The binder covers a surface of a DUF3800 domain-containing protein from Staphylococcaceae where several helices and loops meet. Aromatic and aliphatic side chains make up one side, and a loop rich in asparagine borders the other.

The target sequence is MEIKVALDESGNFGKSGKYIVVGGIQVTNNKPILNFMKRQELKFRKLYPEKFEDEEIKHTNSFPAMRHHYIEKIVEKSEAIHYCVSNKYHCDEAMLKDENILYNYMVFRIVKRIISNNRSLTCLSLLLDNRTIKITRSDSLVDYLKGKIYFDLERPDIELNVQMLDSKNSRLIQAADFIAGTVFHRYTHNNNICYNLIKKKLDCVYHYPYNNF

The starting design, a 72-residue minibinder, is SKSFIKFMIKYLESVLVELKKADPEEKKEMFKEYNFDKKFFNIFYADDDFDPDDKERLKELIKEVDELEAKA

A model of the two together, with the target as the first chain:
Amino acid sequence: MEIKVALDESGNFGKSGKYIVVGGIQVTNNKPILNFMKRQELKFRKLYPEKFEDEEIKHTNSFPAMRHHYIEKIVEKSEAIHYCVSNKYHCDEAMLKDENILYNYMVFRIVKRIISNNRSLTCLSLLLDNRTIKITRSDSLVDYLKGKIYFDLERPDIELNVQMLDSKNSRLIQAADFIAGTVFHRYTHNNNICYNLIKKKLDCVYHYPYNNF
Amino acid sequence: SKSFIKFMIKYLESVLVELKKADPEEKKEMFKEYNFDKKFFNIFYADDDFDPDDKERLKELIKEVDELEAKA
């Protein structure tokens, strides 16, 4: 069985801000999401050309009713929704020393839950945004995850495929952007309208530090 | 498409459902987002291509949320 997961970040891996989120979608058939994202981009660019004509449509530049519409349909077309949120005020300094350390750990917490909940899994395809806060080589993430899967999870049978893509070239990463943004808004602004849409398909929800979030 | 206005209607119906469950701090954030969002509804009011029944439903829902905000 193959599972596809797209993840994106919301918030800042640097010193500023309390929360940082890694979150996104799990799918087996991605075609409904790809078609939806494409059609909606065309419609919103036609309706609001001054706002979206030259911009990628993202959670941050979408108004609340747009966010709600995107989230509702993304959730409907996803098998599961996953996220990890870190409270940076309570993280060990070792985890904050290099932004890649925390990022890699947060991605691993999601991967661990997916593998644990899908014992028949033979192939995991992971799609990540290459242009946001990530400042290090993707091969270090791949090596970290492979080591964790092989040695910590004892699942050397799982094939891991990792792609780093610009979000403008991946409708799945665009969908993950809306998920991560919704989670970030919940933790930062205490607004549950869109978050309550994702609740029914949440699988991995991880709070870091788990002992002192 | 004539039916594209319906996502606004679905959003406002969701807002009304969630306001019934929300504590006072949650309501503040919901109203803040709602008031920001209202700026983008004008296209649906002015465009003759959208279904008049949908426009009327949208107006009704906006009135209901505004009334709840006034009581809060």

The binder's first helix lays Phe4, Phe7, Met8 and Tyr11 across the target's Phe44, Leu47, Phe63, Pro64 and Ala65. Its second helix runs from the target's His189 and Ile193 past Pro64 to Tyr48. All structures and binding effects here are predictions from computed interfaces, with nothing measured.

The first mutant carries E29V and D37S and ranks far better. The binder's Glu29 lay against the target's His189, whereas valine rests on Asn191. Serine at 37 keeps the aspartate's hydrogen bond to the target's Ala65 backbone and still touches Pro64. Nearby, the binder's Phe41 gains contact with Ala65, and its Glu33 loses a hydrogen bond to the target's His185. Shedding charge beside a largely nonpolar surface may be the benefit, though neither mutation is tested alone. This becomes the working design.

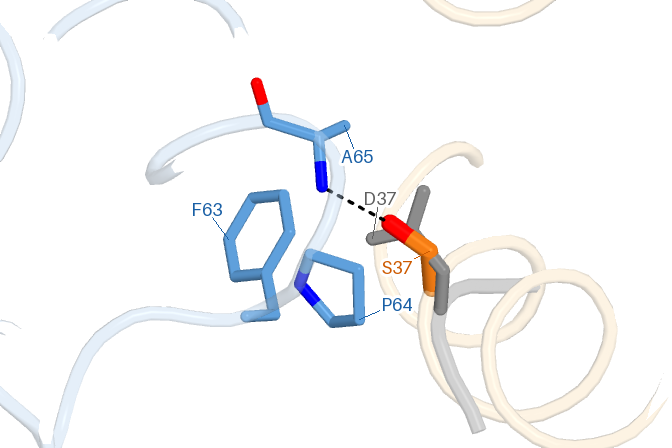
D37S beside the target's Phe63, Pro64 and Ala65, with the old side chain gray, the new one orange and target residues blue. These views use one predicted model apiece and draw its polar contacts as dashes; only those that persist from model to model count as bonds in the text.

Combining Y11W, S14T, V29Y and E33L makes binding far less likely, by the model. In the working design, Tyr11 covers the target's Pro64, Ala65 and His68, Ser14 hydrogen-bonds to His68, and Glu33 to Asn191. The mutant cannot be placed reliably on the target. Added bulk or lost hydrogen bonds could be responsible, and the mutations are dropped.

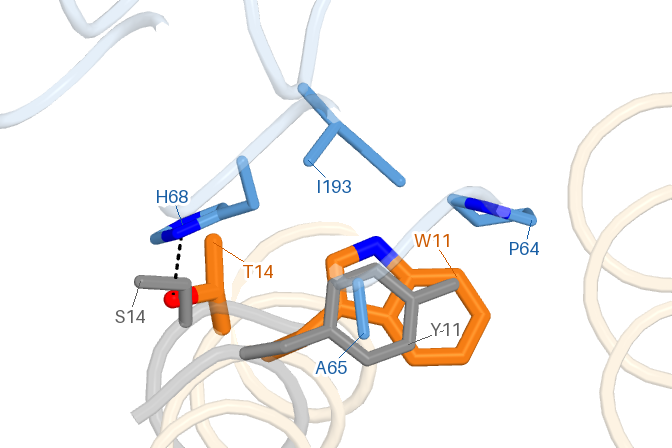
Y11W and S14T with the target's Pro64, Ala65, His68 and Ile193.

With S14K and F41Y, predicted affinity is much lower, and the binder's placement is again uncertain. Lysine replaces the short hydroxyl side chain that meets the target's His68, while tyrosine adds a polar group to the ring lying on Ala65. Either might fit poorly, and neither is kept.

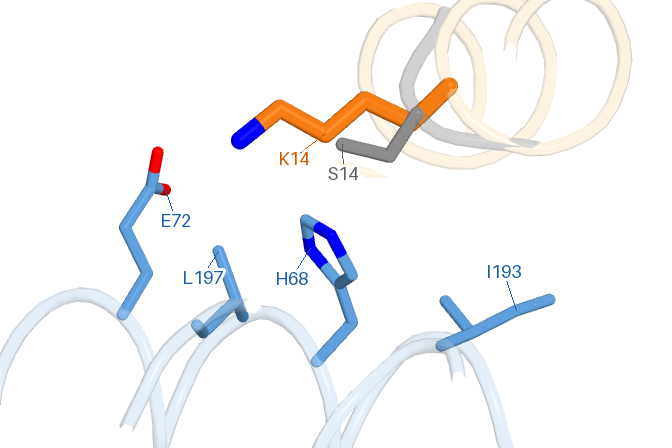
S14K near the target's His68, Glu72 and Ile193.

E33G with F40Y leaves the ranking about the same. Glycine gives up the hydrogen bond to the target's Asn191 and only grazes Pro64, which the binder's Ser37 also leaves. Tyrosine at 40 behaves like phenylalanine, lying against the target's Tyr48, Lys51 and Phe63 with its backbone hydrogen-bonded to Tyr48. Glu33 seems dispensable, unless opposing effects cancel. The working design is unchanged.

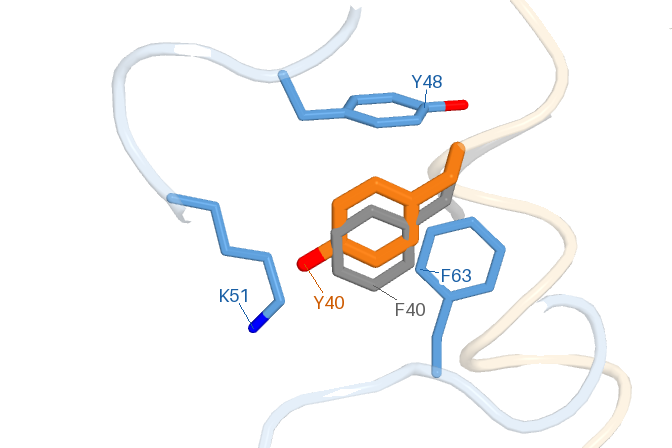
F40Y among the target's Tyr48, Lys51 and Phe63.

The pair K10Q and F41L is expected to hurt. The binder's Lys10 forms a salt bridge with the target's Glu72, despite the like charge of Lys73 nearby, and its Phe41 rests on Ala65. Neither replacement holds a lasting contact, and the binder sits differently. The charge pair, the ring or both may help fix its orientation, and both stay.

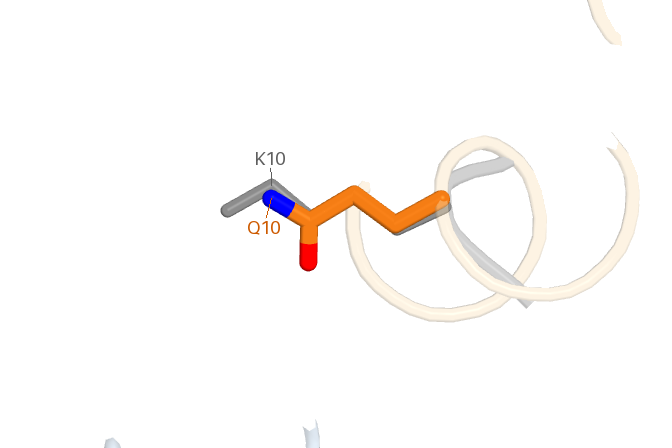
K10Q with the old binder laid onto the new pose and no target residue close enough to draw.

A mutant bearing E26L and S37A ranks far worse. The binder's Glu26 hydrogen-bonds to the target's Asn192, and its Ser37 to the Ala65 backbone. Leucine and alanine side chains can form neither bond, and no dependable binding mode emerges. The two losses cannot be weighed separately, and the mutant is discarded.

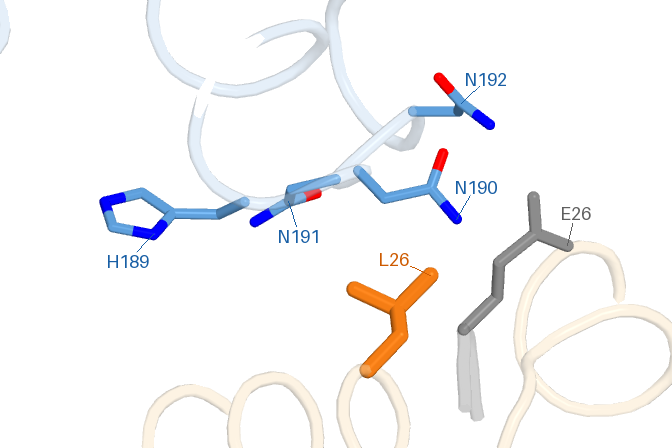
E26L beside the target's His189, Asn190, Asn191 and Asn192.

F4W together with F40E lowers predicted affinity. Tryptophan trades Phe4's contact with the target's Lys43 for Phe63, Ala65, Met66 and a hydrogen bond to Tyr48. Glutamate at 40 keeps the backbone bond but no longer lies against Tyr48 or Lys51. Among other shifts, the binder's Phe41 leaves Ala65 and its Ile43 leaves Leu47. The indole may crowd the second helix, or the ring at 40 may be missed. Neither mutation is retained.

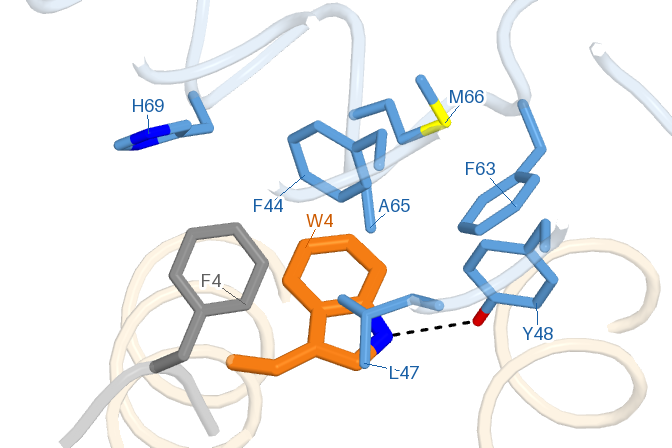
F4W among the target's Phe44, Leu47, Tyr48, Phe63, Ala65 and Met66.

The set E33G, F36E, F40Y and I43V ranks better. Positions 33 and 40 behave as they did in the earlier, neutral pair, which points to F36E, I43V or their interplay with that pair. Glutamate at 36 stays on the target's Pro64 but gives up Phe63, and valine at 43 reaches Leu47 and Tyr48 as isoleucine did. These contacts offer no clear reason for the gain. All four mutations enter the working design.

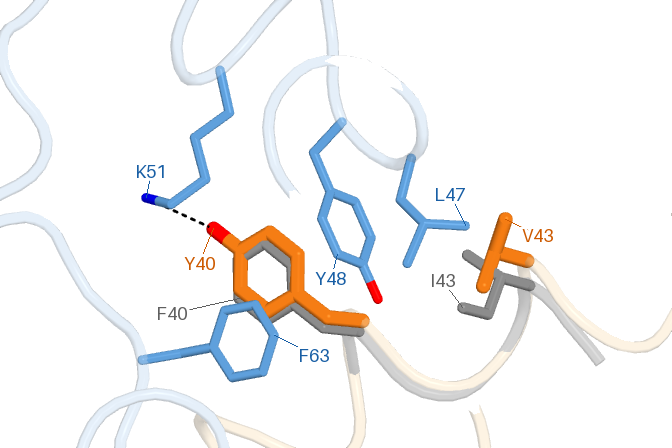
F40Y and I43V against the target's Leu47, Tyr48, Lys51 and Phe63.

Y11I plus E26A is expected to hurt badly, and the model finds no convincing placement. A branched aliphatic side chain probably cannot replace the flat ring spanning the target's Pro64, Ala65 and His68. Alanine also removes the hydrogen bond to Asn192, so the cause is unresolved. The working design stands.

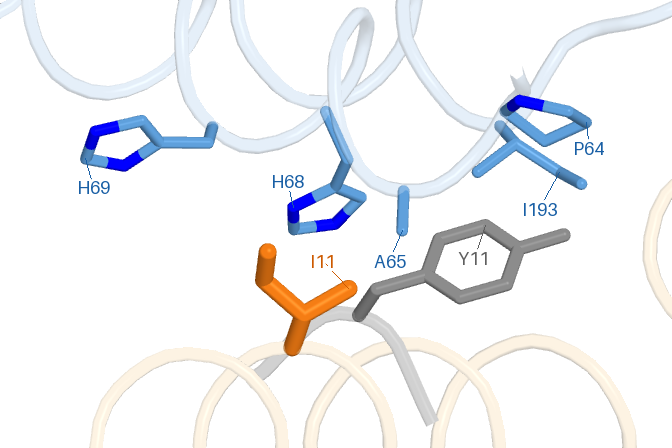
Y11I with the target's Pro64, Ala65, His68 and His69.

Predicted affinity falls steeply with E18P and E26M. The binder's Glu18 lies on the target's Ile193 and hydrogen-bonds to Asn196. Proline does neither and, lacking an amide hydrogen, may disturb the first helix. Methionine at 26 exchanges the bond to Asn192 for contact with Asn190. Both mutations are set aside.

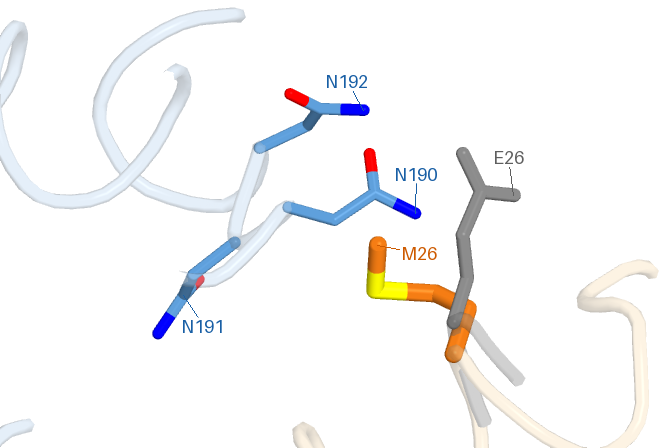
E26M next to the target's Asn190, Asn191 and Asn192.

The mutant with Y11R, S14T, E18D and E26K is much less likely to bind, by the model, and its position is uncertain. It swaps the ring over the target's Pro64 for a charged chain, adds a branch beside His68, shortens the side chain reaching Asn196 and reverses the charge facing Asn192. No single cause can be picked out, and nothing is carried forward.

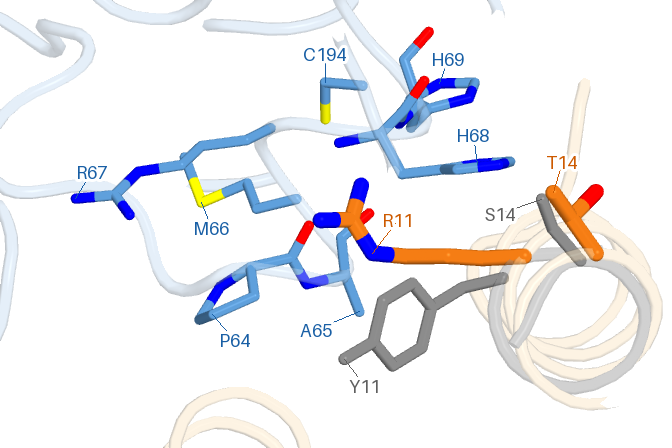
Y11R and S14T laid onto the earlier design's pose, near the target's Pro64, Ala65 and His68.

E26N and S37I together rank far worse, with no trustworthy complex predicted. Asparagine remains polar but has less reach toward the target's Asn192. Isoleucine puts a branched hydrocarbon where the serine hydroxyl meets the Ala65 backbone, which could leave that backbone group buried without a partner. The working design keeps Glu26 and Ser37.

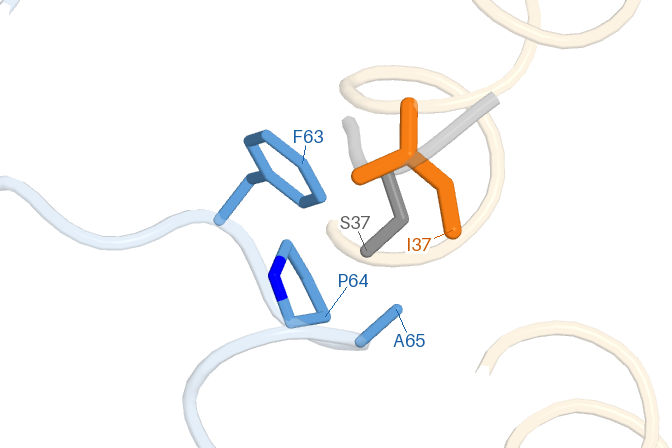
S37I beside the target's Phe63, Pro64 and Ala65.

Predicted affinity hardly moves with V15A and E36M. Alanine touches the target's Ile193 as valine did, and methionine adds Phe63 to the Pro64 contact at 36. The binder's Phe4 shifts from Lys43 and Leu47 toward Tyr48 and Phe63, its Phe7 leaves Phe63, and its Ser3 hydrogen-bonds to Lys43. Position 36 apparently need not be charged. The mutant is not adopted.

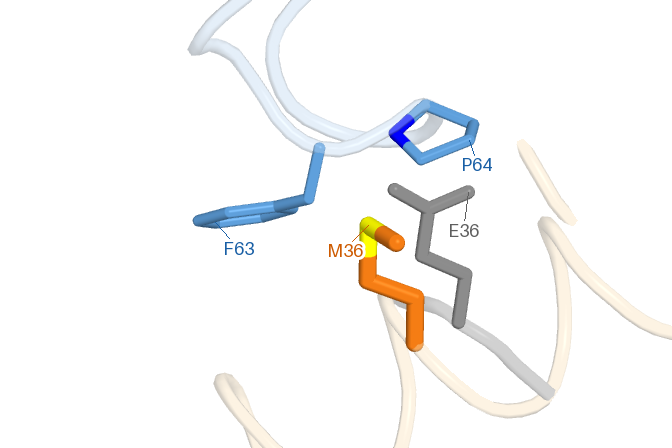
E36M with the target's Phe63 and Pro64.

M8A with E26Q is expected to help. In the working design Met8 only brushes the target's Tyr48, so alanine gives up little by staying clear of the target. Glutamine keeps glutamate's length without its charge and rests on Asn190 instead of bonding to Asn192. That bond is therefore not essential, and its loss alone is unlikely to explain the earlier mutants at 26. The contacts do not show which mutation helps, and both join the working design.

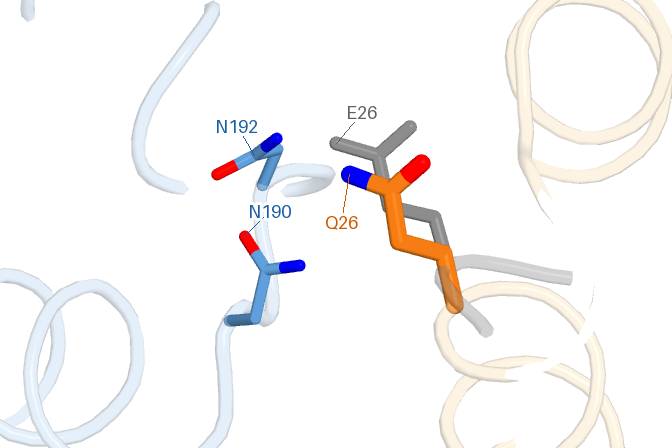
E26Q near the target's Asn190 and Asn192.

Introducing F7L, K10A, S37T and Y40R gives a far worse ranking. Leucine keeps the target's Ala65 and His69 but loses Phe7's contacts with Phe44 and Phe63, and alanine forfeits the salt bridge to Glu72. Threonine preserves the bond to the Ala65 backbone. Arginine keeps Tyr48 and Phe63 but brings positive charge close to Lys51, to which Tyr40 was hydrogen-bonded. Thinner packing and poorer charge pairing plausibly add up, and the mutant is rejected.

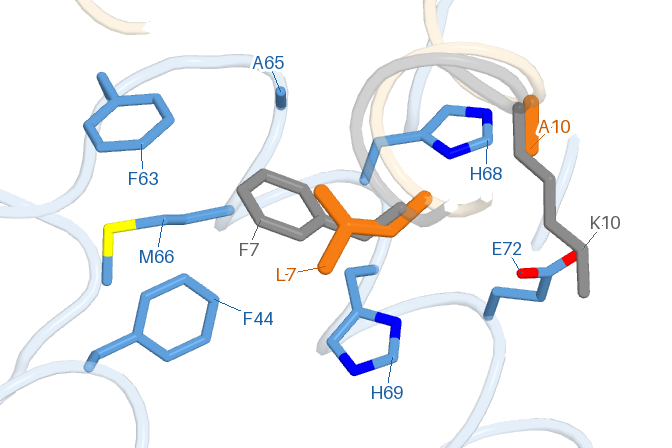
F7L and K10A with the target's Phe44, Phe63, Ala65, His68, His69 and Glu72.

The best design overall carries M8A, E26Q, E29V, E33G, F36E, D37S, F40Y and I43V. It ranks far better than the start, and its interface is predicted with confidence.

Its sequence is SKSFIKFAIKYLESVLVELKKADPEQKKVMFKGYNESKKYFNVFYADDDFDPDDKERLKELIKEVDELEAKA

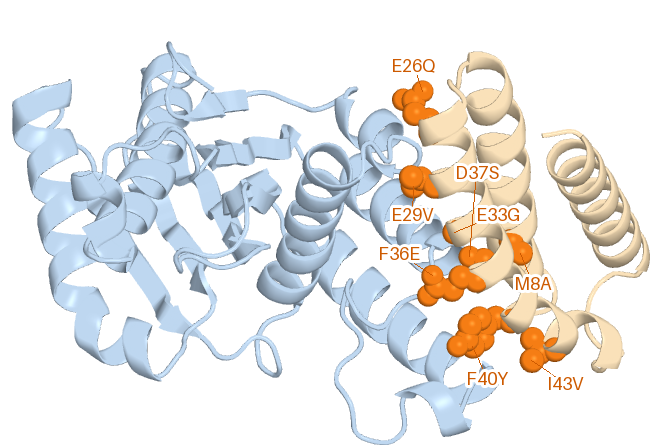
The whole final complex, with the target pale blue, the binder pale orange and the side chains that differ from the start as orange spheres.

Because the mutations came in groups, the preferences at individual positions are inferences. The predictions favor aromatic side chains over the target's nonpolar patch: Phe4 on Phe44 and Leu47, Phe7 on Phe44 and Phe63, Tyr11 across Pro64, Ala65 and His68, Phe41 on Ala65, and tyrosine or phenylalanine at 40 against Tyr48, Lys51 and Phe63. Around these, they favor Lys10 opposite the target's Glu72, Ser14 at His68, Glu18 reaching Asn196, and a small serine at 37 bonded to the Ala65 backbone. Uncharged Gln26 and Val29 suit the target's asparagine loop, while the binder's positions 8, 15, 33 and 43 accept smaller residues and 36 accepts varied ones.

The changes to avoid are those found only in mutants with lower predicted affinity: replacing Tyr11, enlarging Phe4 or Ser14, shrinking Phe7, altering Glu18 or Phe41, removing the charge at 10, adding one at 40, and putting a nonpolar or branched side chain at 37.